# Pairing a minibinder with a Flavobacterium peptidase domain

An exposed protein strand poses a double chemical problem: its backbone needs hydrogen-bond partners, while the greasy and charged side chains around it need compatible neighbors. Here that problem faces an 88-residue minibinder, whose target is a peptidase S24/S26A/S26B/S26C domain-containing protein from Flavobacterium.

Target sequence: MAENTLKRIKQYLDYKGIRIRAFERVVGMSNGSFASQLKNDKTIGVDKLENILHQYPDINSEWLLKGNGDMLLYDTVNEGRAFYRKTEKTQSRNIPVYDIETTAEIADLLGETNSQKPISFLNVPRISQYDGALYLLDDSMYPLLKSGDIVVYKKINNLENNIIWGEMYLIYVSSDNNEFFLIRYLRQSEREGYAQFAAYNSHYQTQEFPISSIKAIALIKASVRVNSLF

Starting binder: MDFPYEDYDFDEEPDPNAKLVQIYIYGIEYEEQGFIAIAILININKETGEVKAKAKAYYYDEEDDDEIEEEELEIEELQSLIDLALKE

The two are predicted to dock like this:
């Protein structure tokens, strides 16, 4: 008596509103392969089942494999994506918000020992791993980031091993006796030991600085904007 | 007057007295899972006190004909953001 695990997978996808194509991408199946297996009543390999349970931790494995018990181990409004861990949703923390302006204050804030006092605290749903938040200081990322926005950041240590190219950073640079506080995308440069500092605002030219000139750096995790219509 | 993002996505037209809080969360894991950002939208009616909020997950998929996933958020997890919006 064969159990139809594939049909139970489809039932889960339908319940969660997950398209088959999106499922195939998440679990590393080739385009159309799950749809074909389902249509032809084929079986699914153990390695794929393990990955499915890893990617969708709210699935009850007894239900998936044997049809026993409830479909879900716990109720989420959406799937329990690994990025969206249930504990992160229920474990929000107060993000300290700083309203500071000078390069020296920002360097202190991003440094090893921060002596700045927050002016307020925010709880932002769905966010994890942060150190604080700042009111936006310039327009280099306009119109993606606008005046009055708050940016949530996470400090980066060991920057040579922890830069994720293409991401947006708060960067404290010291170069040629000048100090800059910048918000930029960091991109790889063709020049050895350099990085490209790219702005979203087309009025800013892409600059290149030695990576060694970066004195402090933080990943931008989120932005918060309040609008009024009148 | 339009909201700054085209993804204002509540069933009613915006109230002229409303406050809108827009949050973008940048997730590095999205590239492997097909999501590039999470947007949280909070609409606050200053006259009635009504709050509507949702989270939307966006992903890039050149060959898939969907995928915005939506989740309604509980008011209790939003209180600090509501307070921020109503401060002015």
């Amino acid at each position: 008596m064969a159990e139809n695990t594939l049909k139970r997978i489809k039932q889960y996808l339908d319940y969660k509103g997950i398209r088959i194509r999106a499922f195939e991408r998440v679990v590393g199946m080739s385009n159309g392969s799950f749809a074909s297996q389902l249509k032809n009543d084929k079986t699914i390999g153990v390695d794929k089942l393990e990955n499915i349970l890893h990617q969708y931790p709210d699935i009850n494995s007894e239900w998936l494999l044997k049809g026993n018990g409830d479909m879900l181990l716990y109720d989420t409004v959406n799937e329990g994506r690994a990025f969206y861990r249930k504990t992160e949703k229920t474990q929000s923390r107060n993000i300290p918000v700083y309203d500071i302006e000078t390069t020296a204050e920002i360097a202190d804030l991003l440094g090893e020992t921060n002596s700045q006092k927050p002016i307020s605290f925010l709880n932002v749903p769905r966010i994890s791993q942060y150190d604080g938040a700042l009111y936006l200081l310039d327009d280099s990322m306009y119109p993606l980031l606008k005046s009055g926005d708050i940016v949530v950041y996470k400090k980066i240590n060991n920057l040579e091993n922890n830069i994720i190219w293409g991401e947006m950073y708060l960067i404290y640079v010291s170069s040629d006796n000048n100090e800059f506080f910048l918000i930029r995308y960091l991109r790889q440069s063709e020049r050895e030991g350099y990085a490209q500092f790219a702005a979203y605002n087309s009025h800013y030219q892409t600059q290149e600085f030695p990576i060694s000139s970066i004195k402090a750096i933080a990943l931008i995790k989120a932005s918060v904007r309040v609008n009024s219509l009148f | 007057m339009d909201f700054p993002y085209e993804d204002y996505d509540f069933d009613e037209e915006p109230d002229p007295n409303a406050k809108l809080v827009q949050i973008y969360i940048y997730g590095i894991e999205y590239e492997e899972q097909g999501f590039i950002a999470i947007a949280i939208l909070i609409n606050i009616n200053k006259e009635t006190g009504e709050v509507k909020a949702k989270a939307k997950a966006y992903y890039y998929d050149e060959e898939d004909d969907d995928e915005i996933e939506e989740e309604e958020l509980e008011i209790e997890e939003l209180q600090s953001l509501i307070d921020l919006a109503l401060k002015e």

All structures and outcomes here come from computation rather than experiment. Each round mutates the parent sequence, meaning the best binder so far, and is compared with it. Residues belong to the binder unless marked as the target's.

## Y24M+I40L+L81H

Does the Y24M+I40L+L81H variant hold the target more tightly?

Prediction: Seemingly not; its grip stays similar. M24 keeps the backbone hydrogen bond to target S223, which needs no aromatic ring. In a shifted pose, position 40 largely withdraws from target P125, while position 81 moves from target L122 onto P125. These changes may offset each other, and the parent sequence stays.

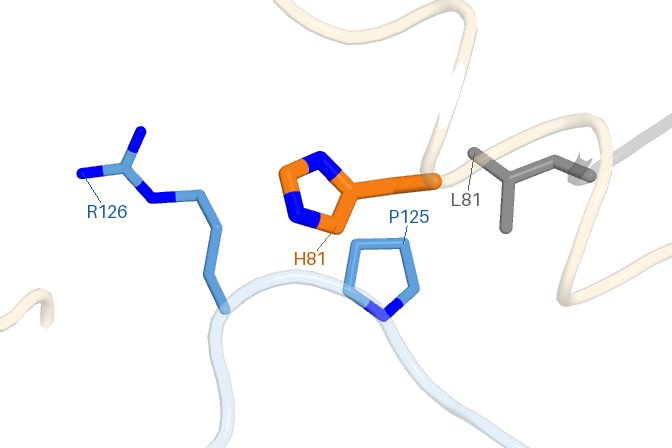
L81H near target P125 and R126, with the old side chain gray, the new one orange and target residues blue. Throughout, dashed lines are the polar contacts of just the one model drawn; the text counts only contacts that most of the models share.

## A18S+Y26M+E63D

What's the binding verdict on A18S+Y26M+E63D?

Prediction: Unfavorable, with much weaker binding expected and no reliable pose. Of the replaced residues, Y26 is the most engaged, resting against target M168, I220, K221 and A222 and hydrogen-bonding to S223. Methionine lacks its ring and hydroxyl, a plausible cause.

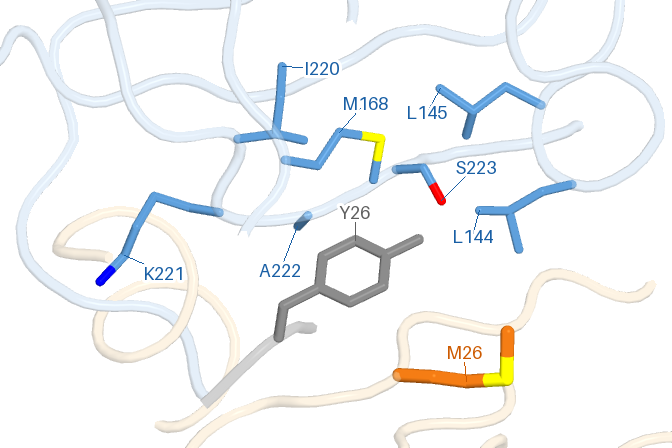
Y26M among target M168, K221 and S223.

## K19M+I23H+F35Y

Is K19M+I23H+F35Y likely to improve, impair or maintain binding?

Prediction: Likely impairs it severely, leaving the placement uncertain. In the parent sequence, K19 meets target S228, I23 meets target V124 and V224, and F35 has no lasting partner. Polar histidine may suit those valines poorly.

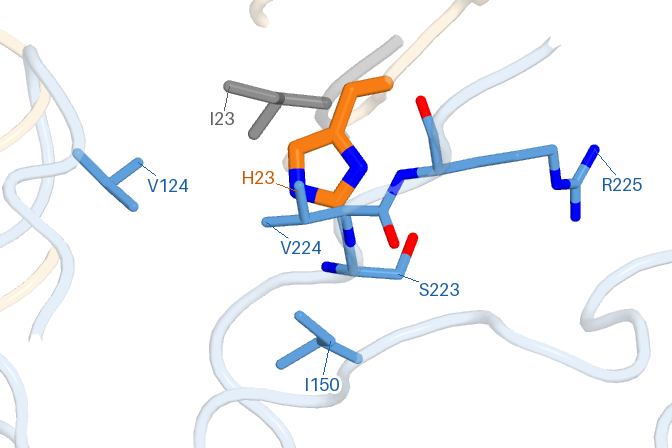
I23H beside target V124 and V224.

## P16Y+I38F+D65S

Does P16Y+I38F+D65S tighten the binder's hold?

Prediction: Seemingly not; its grip loosens sharply, and no convincing complex forms. P16 only grazes target F230, and the other two lack stable target contacts, so the interface does not explain this loss.

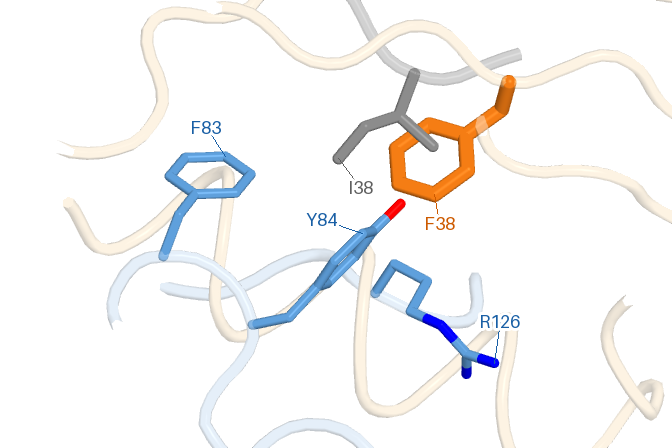
I38F with target F83, Y84 and R126.

## V21E+Q22A+F35L

What's the verdict on V21E+Q22A+F35L?

Prediction: Unfavorable, with far weaker modelled binding and no settled pose. On the binder's first strand, V21 brushes target V224, R225 and V226, while Q22 hydrogen-bonds to target N227. A charge near the valines or the loss of glutamine's amide could each be costly.

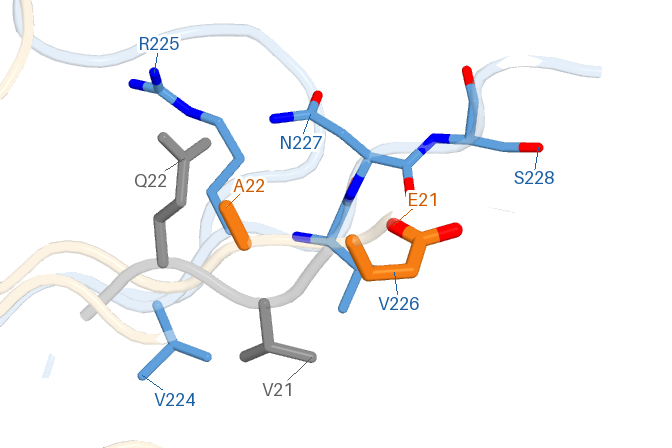
V21E+Q22A along target V224 through S228.

## E63D+L84G

Should E63D+L84G improve, impair or maintain binding?

Prediction: Likely impairs it. L84, on the second helix, nestles against target L122, I150 and V226. Glycine loses those contacts, and the pose shifts. Position 63 has no steady partner either way, so lost hydrophobic packing or a floppier helix is the likelier explanation.

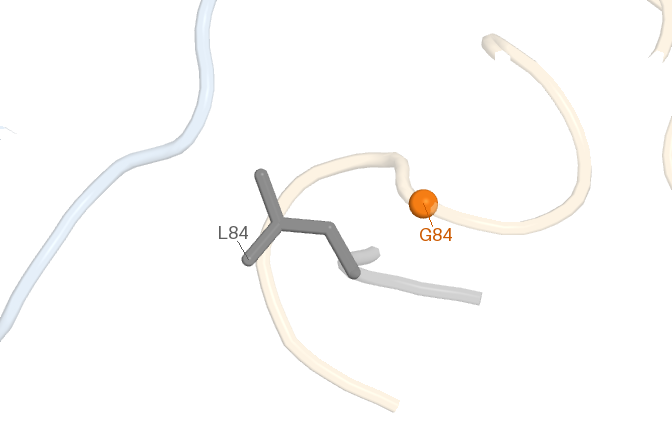
L84G, with no target residue close enough to draw.

## Q22E+Y26M+Q33N

Does the Q22E+Y26M+Q33N variant hold on more tightly?

Prediction: Seemingly not; its grip weakens greatly, with no dependable pose. Q33 has no regular target contact, but Q22 and Y26 both pair with the target strand. This second setback involving Y26M suggests the tyrosine matters, though neither round isolates it.

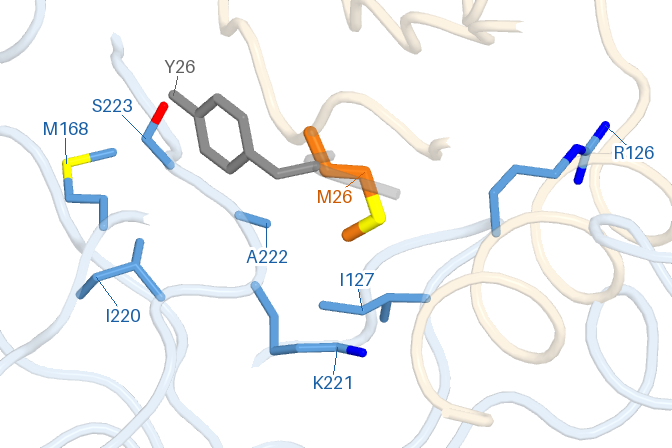
Y26M near target M168, I220 and A222.

## V21T+Y59V+D61W

How does binding fare with V21T+Y59V+D61W?

Prediction: Unfavorably, with much weaker computed binding and an unresolved pose. Only V21 touches the target, lightly, around V224 and V226. Threonine adds polarity there, but such slight contacts leave the large drop unexplained.

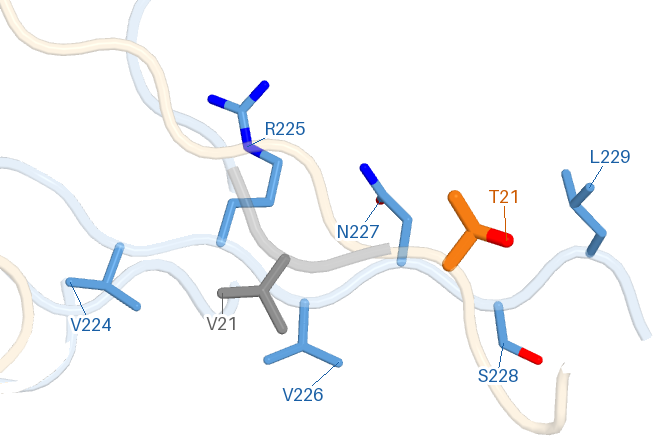
V21T alongside target V224 through L229.

## D2L+I25N

Would D2L+I25N improve, impair or maintain binding?

Prediction: Likely impairs it greatly, and the binder finds no clear position. D2 has no stable partner, whereas I25 lies against target R126. Asparagine's polar amide may be a poor substitute for hydrocarbon at this end of the strand.

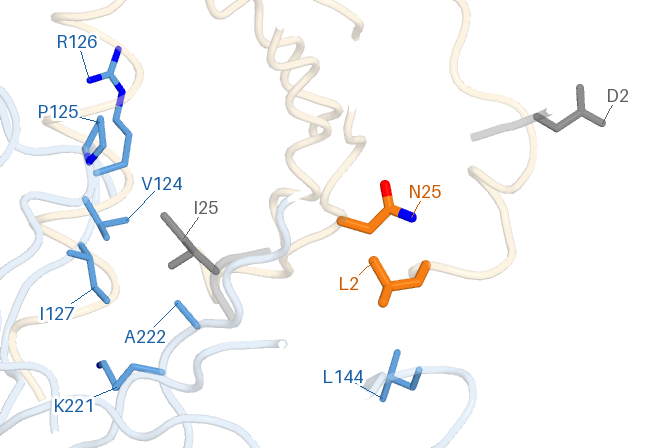
D2L+I25N with target R126, L144 and A222.

## F3L+L78V

Does F3L+L78V give a tighter hold on the target?

Prediction: Seemingly yes. Near the N-terminus, L3 settles against target L144, where F3 has no lasting contact. The shorter V78 eases away from target P125. As the pose shifts, E74 and E77 gain hydrogen bonds to target R126 and N123 respectively, while E71 loses its salt bridge. Either the leucine pairing or the repositioning could help, and both mutations enter the parent sequence.

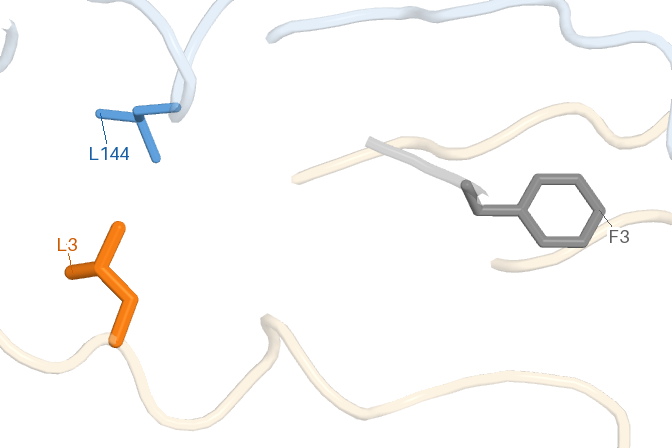
F3L beside target L144.

## I25Y+Y59Q

What's the binding verdict on I25Y+Y59Q?

Prediction: Unfavorable, with far weaker binding expected. Position 25 trades target R126 for I127, and position 59 leaves target R19. Y26 also loses its packing against target I220 and K221, suggesting that a bulky neighbor pushes it out of place.

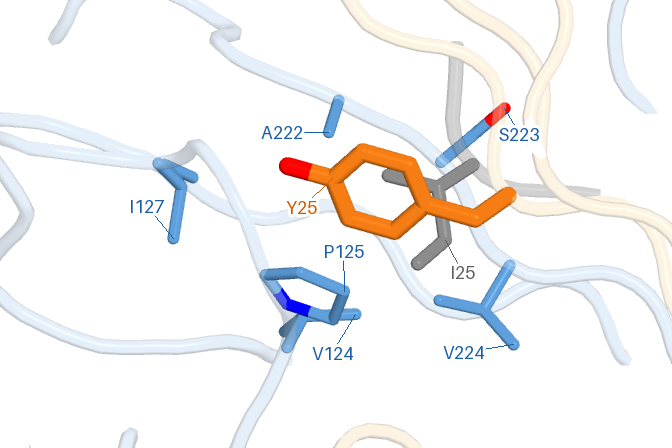
I25Y near target I127 and A222.

## Q22M+L73E

Is Q22M+L73E likely to improve, impair or maintain binding?

Prediction: Likely impairs it. M22 keeps the backbone bond to target R225 but loses the hydrogen bond to target N227. Position 73 exchanges packing against target R126 for a salt bridge, while E29 leaves target I127 and S128. The new charge pair apparently cannot cover the losses.

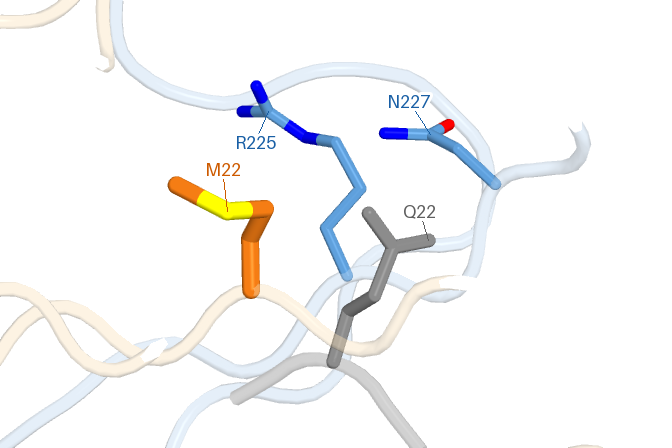
Q22M beside target R225 and N227.

## M1I+I23Q+E76Y

Does the M1I+I23Q+E76Y variant grip more firmly?

Prediction: Seemingly not; its hold loosens greatly, without a trustworthy pose. In the parent sequence, M1 meets target Y200, I23 meets target V224, and E76 skims target P125. As with histidine earlier, a polar residue at 23 may spoil a hydrophobic fit.

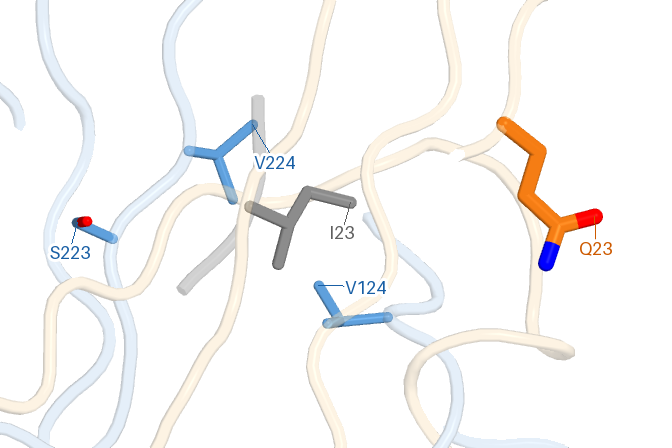
I23Q with target V124, S223 and V224.

## L20F+L73R+E77K

What's the verdict on L20F+L73R+E77K?

Prediction: Unfavorable, with much weaker modelled binding and no clear docking. Beforehand, L20 rests on target L229, L73 rests on target R126, and E77 hydrogen-bonds to target N123. Two new positive charges may repel that arginine, though phenylalanine's bulk could also contribute.

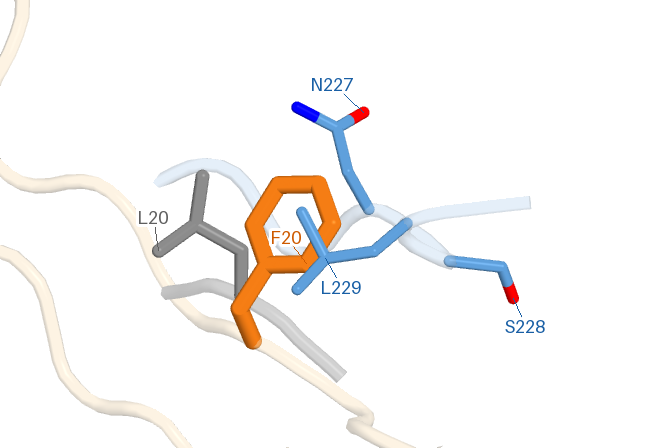
L20F near target N227, S228 and L229.

## L20I+I25P+E63A

Should L20I+I25P+E63A improve, impair or maintain binding?

Prediction: Likely improves it greatly. I20 preserves the backbone bond to target N227 and the contact with L229. P25 only brushes target I127, K221 and A222, and A63 loses a faint contact with target A35. In the shifted pose, Y26 leaves target I220 but gains packing against L144, L145 and S223. Proline's constrained backbone may help seat that ring, although its role is not isolated. All three mutations join the parent sequence.

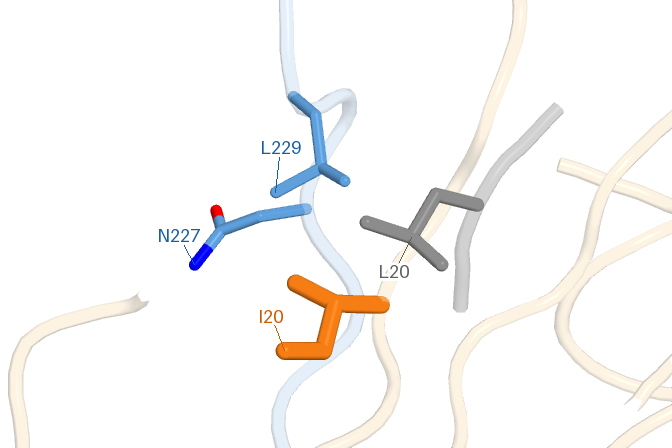
L20I beside target N227 and L229.

## A63E+E88Q

Does A63E+E88Q make the binder hold on more tightly?

Prediction: Seemingly not; its grip stays similar. Position 63 has no steady partner with either residue, and the terminal hydrogen bond from E88 to target Y135 fades to a light touch. Neither position appears decisive, and the parent sequence is unchanged.

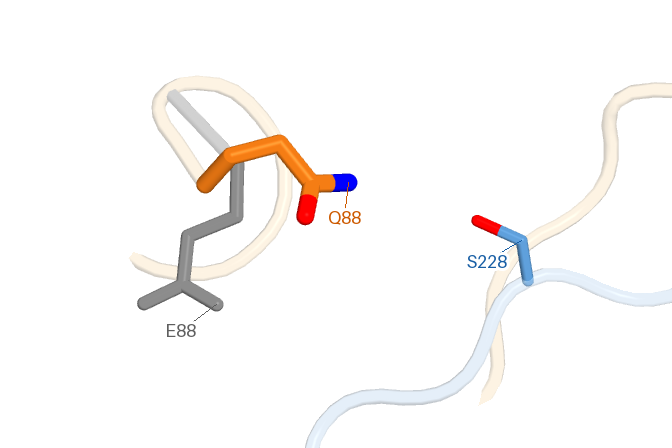
E88Q with target S228.

## Y24S+E71F

How does binding fare with Y24S+E71F?

Prediction: Unfavorably, with far weaker binding expected and no credible pose. Phenylalanine cannot reproduce the salt bridge from E71 to target R126. Serine could keep the backbone bond to target S223, but may support the strand less well than tyrosine or the methionine tolerated earlier.

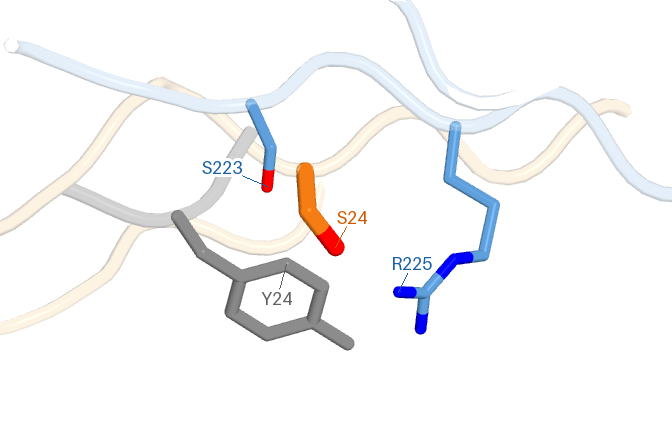
Y24S near target S223 and R225.

## V21Y+Y30S+D61T

Would V21Y+Y30S+D61T improve, impair or maintain binding?

Prediction: Likely impairs it severely, leaving the complex ill-defined. Y30, on the first helix, lies against target I127 and K221 and hydrogen-bonds to the S128 backbone. Serine is probably too short to do both. Tyrosine at 21 may also crowd the target strand, while D61 has no regular contact to lose.

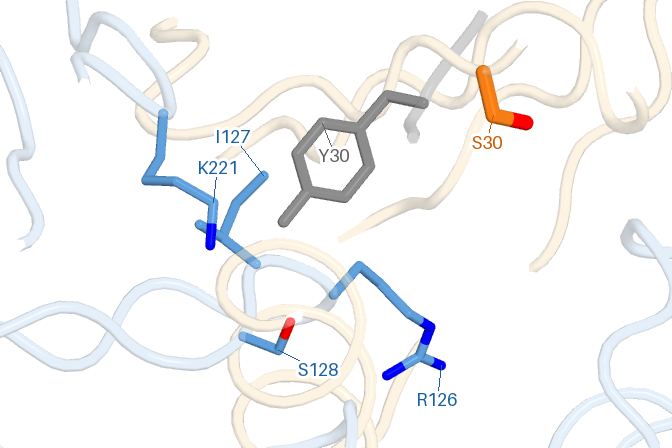
Y30S among target I127, S128 and K221.

## F3L+L20I+I25P+E63A+L78V

The best design overall carries these five mutations and is predicted to bind far better than the start.

Final binder: MDLPYEDYDFDEEPDPNAKIVQIYPYGIEYEEQGFIAIAILININKETGEVKAKAKAYYYDEADDDEIEEEELEIEEVQSLIDLALKE

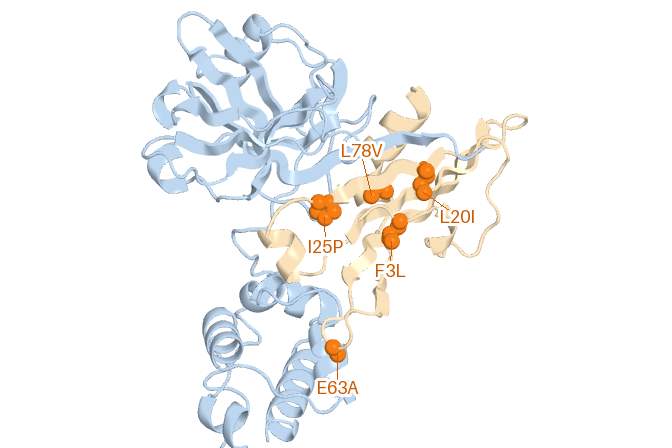
The whole final complex, with the target pale blue, the binder pale orange and side chains that differ from the start as orange spheres.

## What does this target want from a binder?

The predictions favor a backbone that pairs binder positions 20, 22, 24 and 26 with target N227, R225, S223 and K221. Along it, they favor an aliphatic residue at 20, valine at 21, glutamine at 22 and hydrophobic isoleucine at 23. Proline fits at 25, followed by a tyrosine that reaches target L144, L145 and M168. Farther out, Y30 covers target I127, L84 fills the patch formed by target L122, I150 and V226, and acidic E71 and E77 pair with target R126.

The predictions disfavor polar residues at 23, asparagine or tyrosine at 25, serine at 24, loss of the rings at 26 or 30, glycine at 84 and positive charges near target R126. Because every round combines mutations, each of these preferences remains an inference.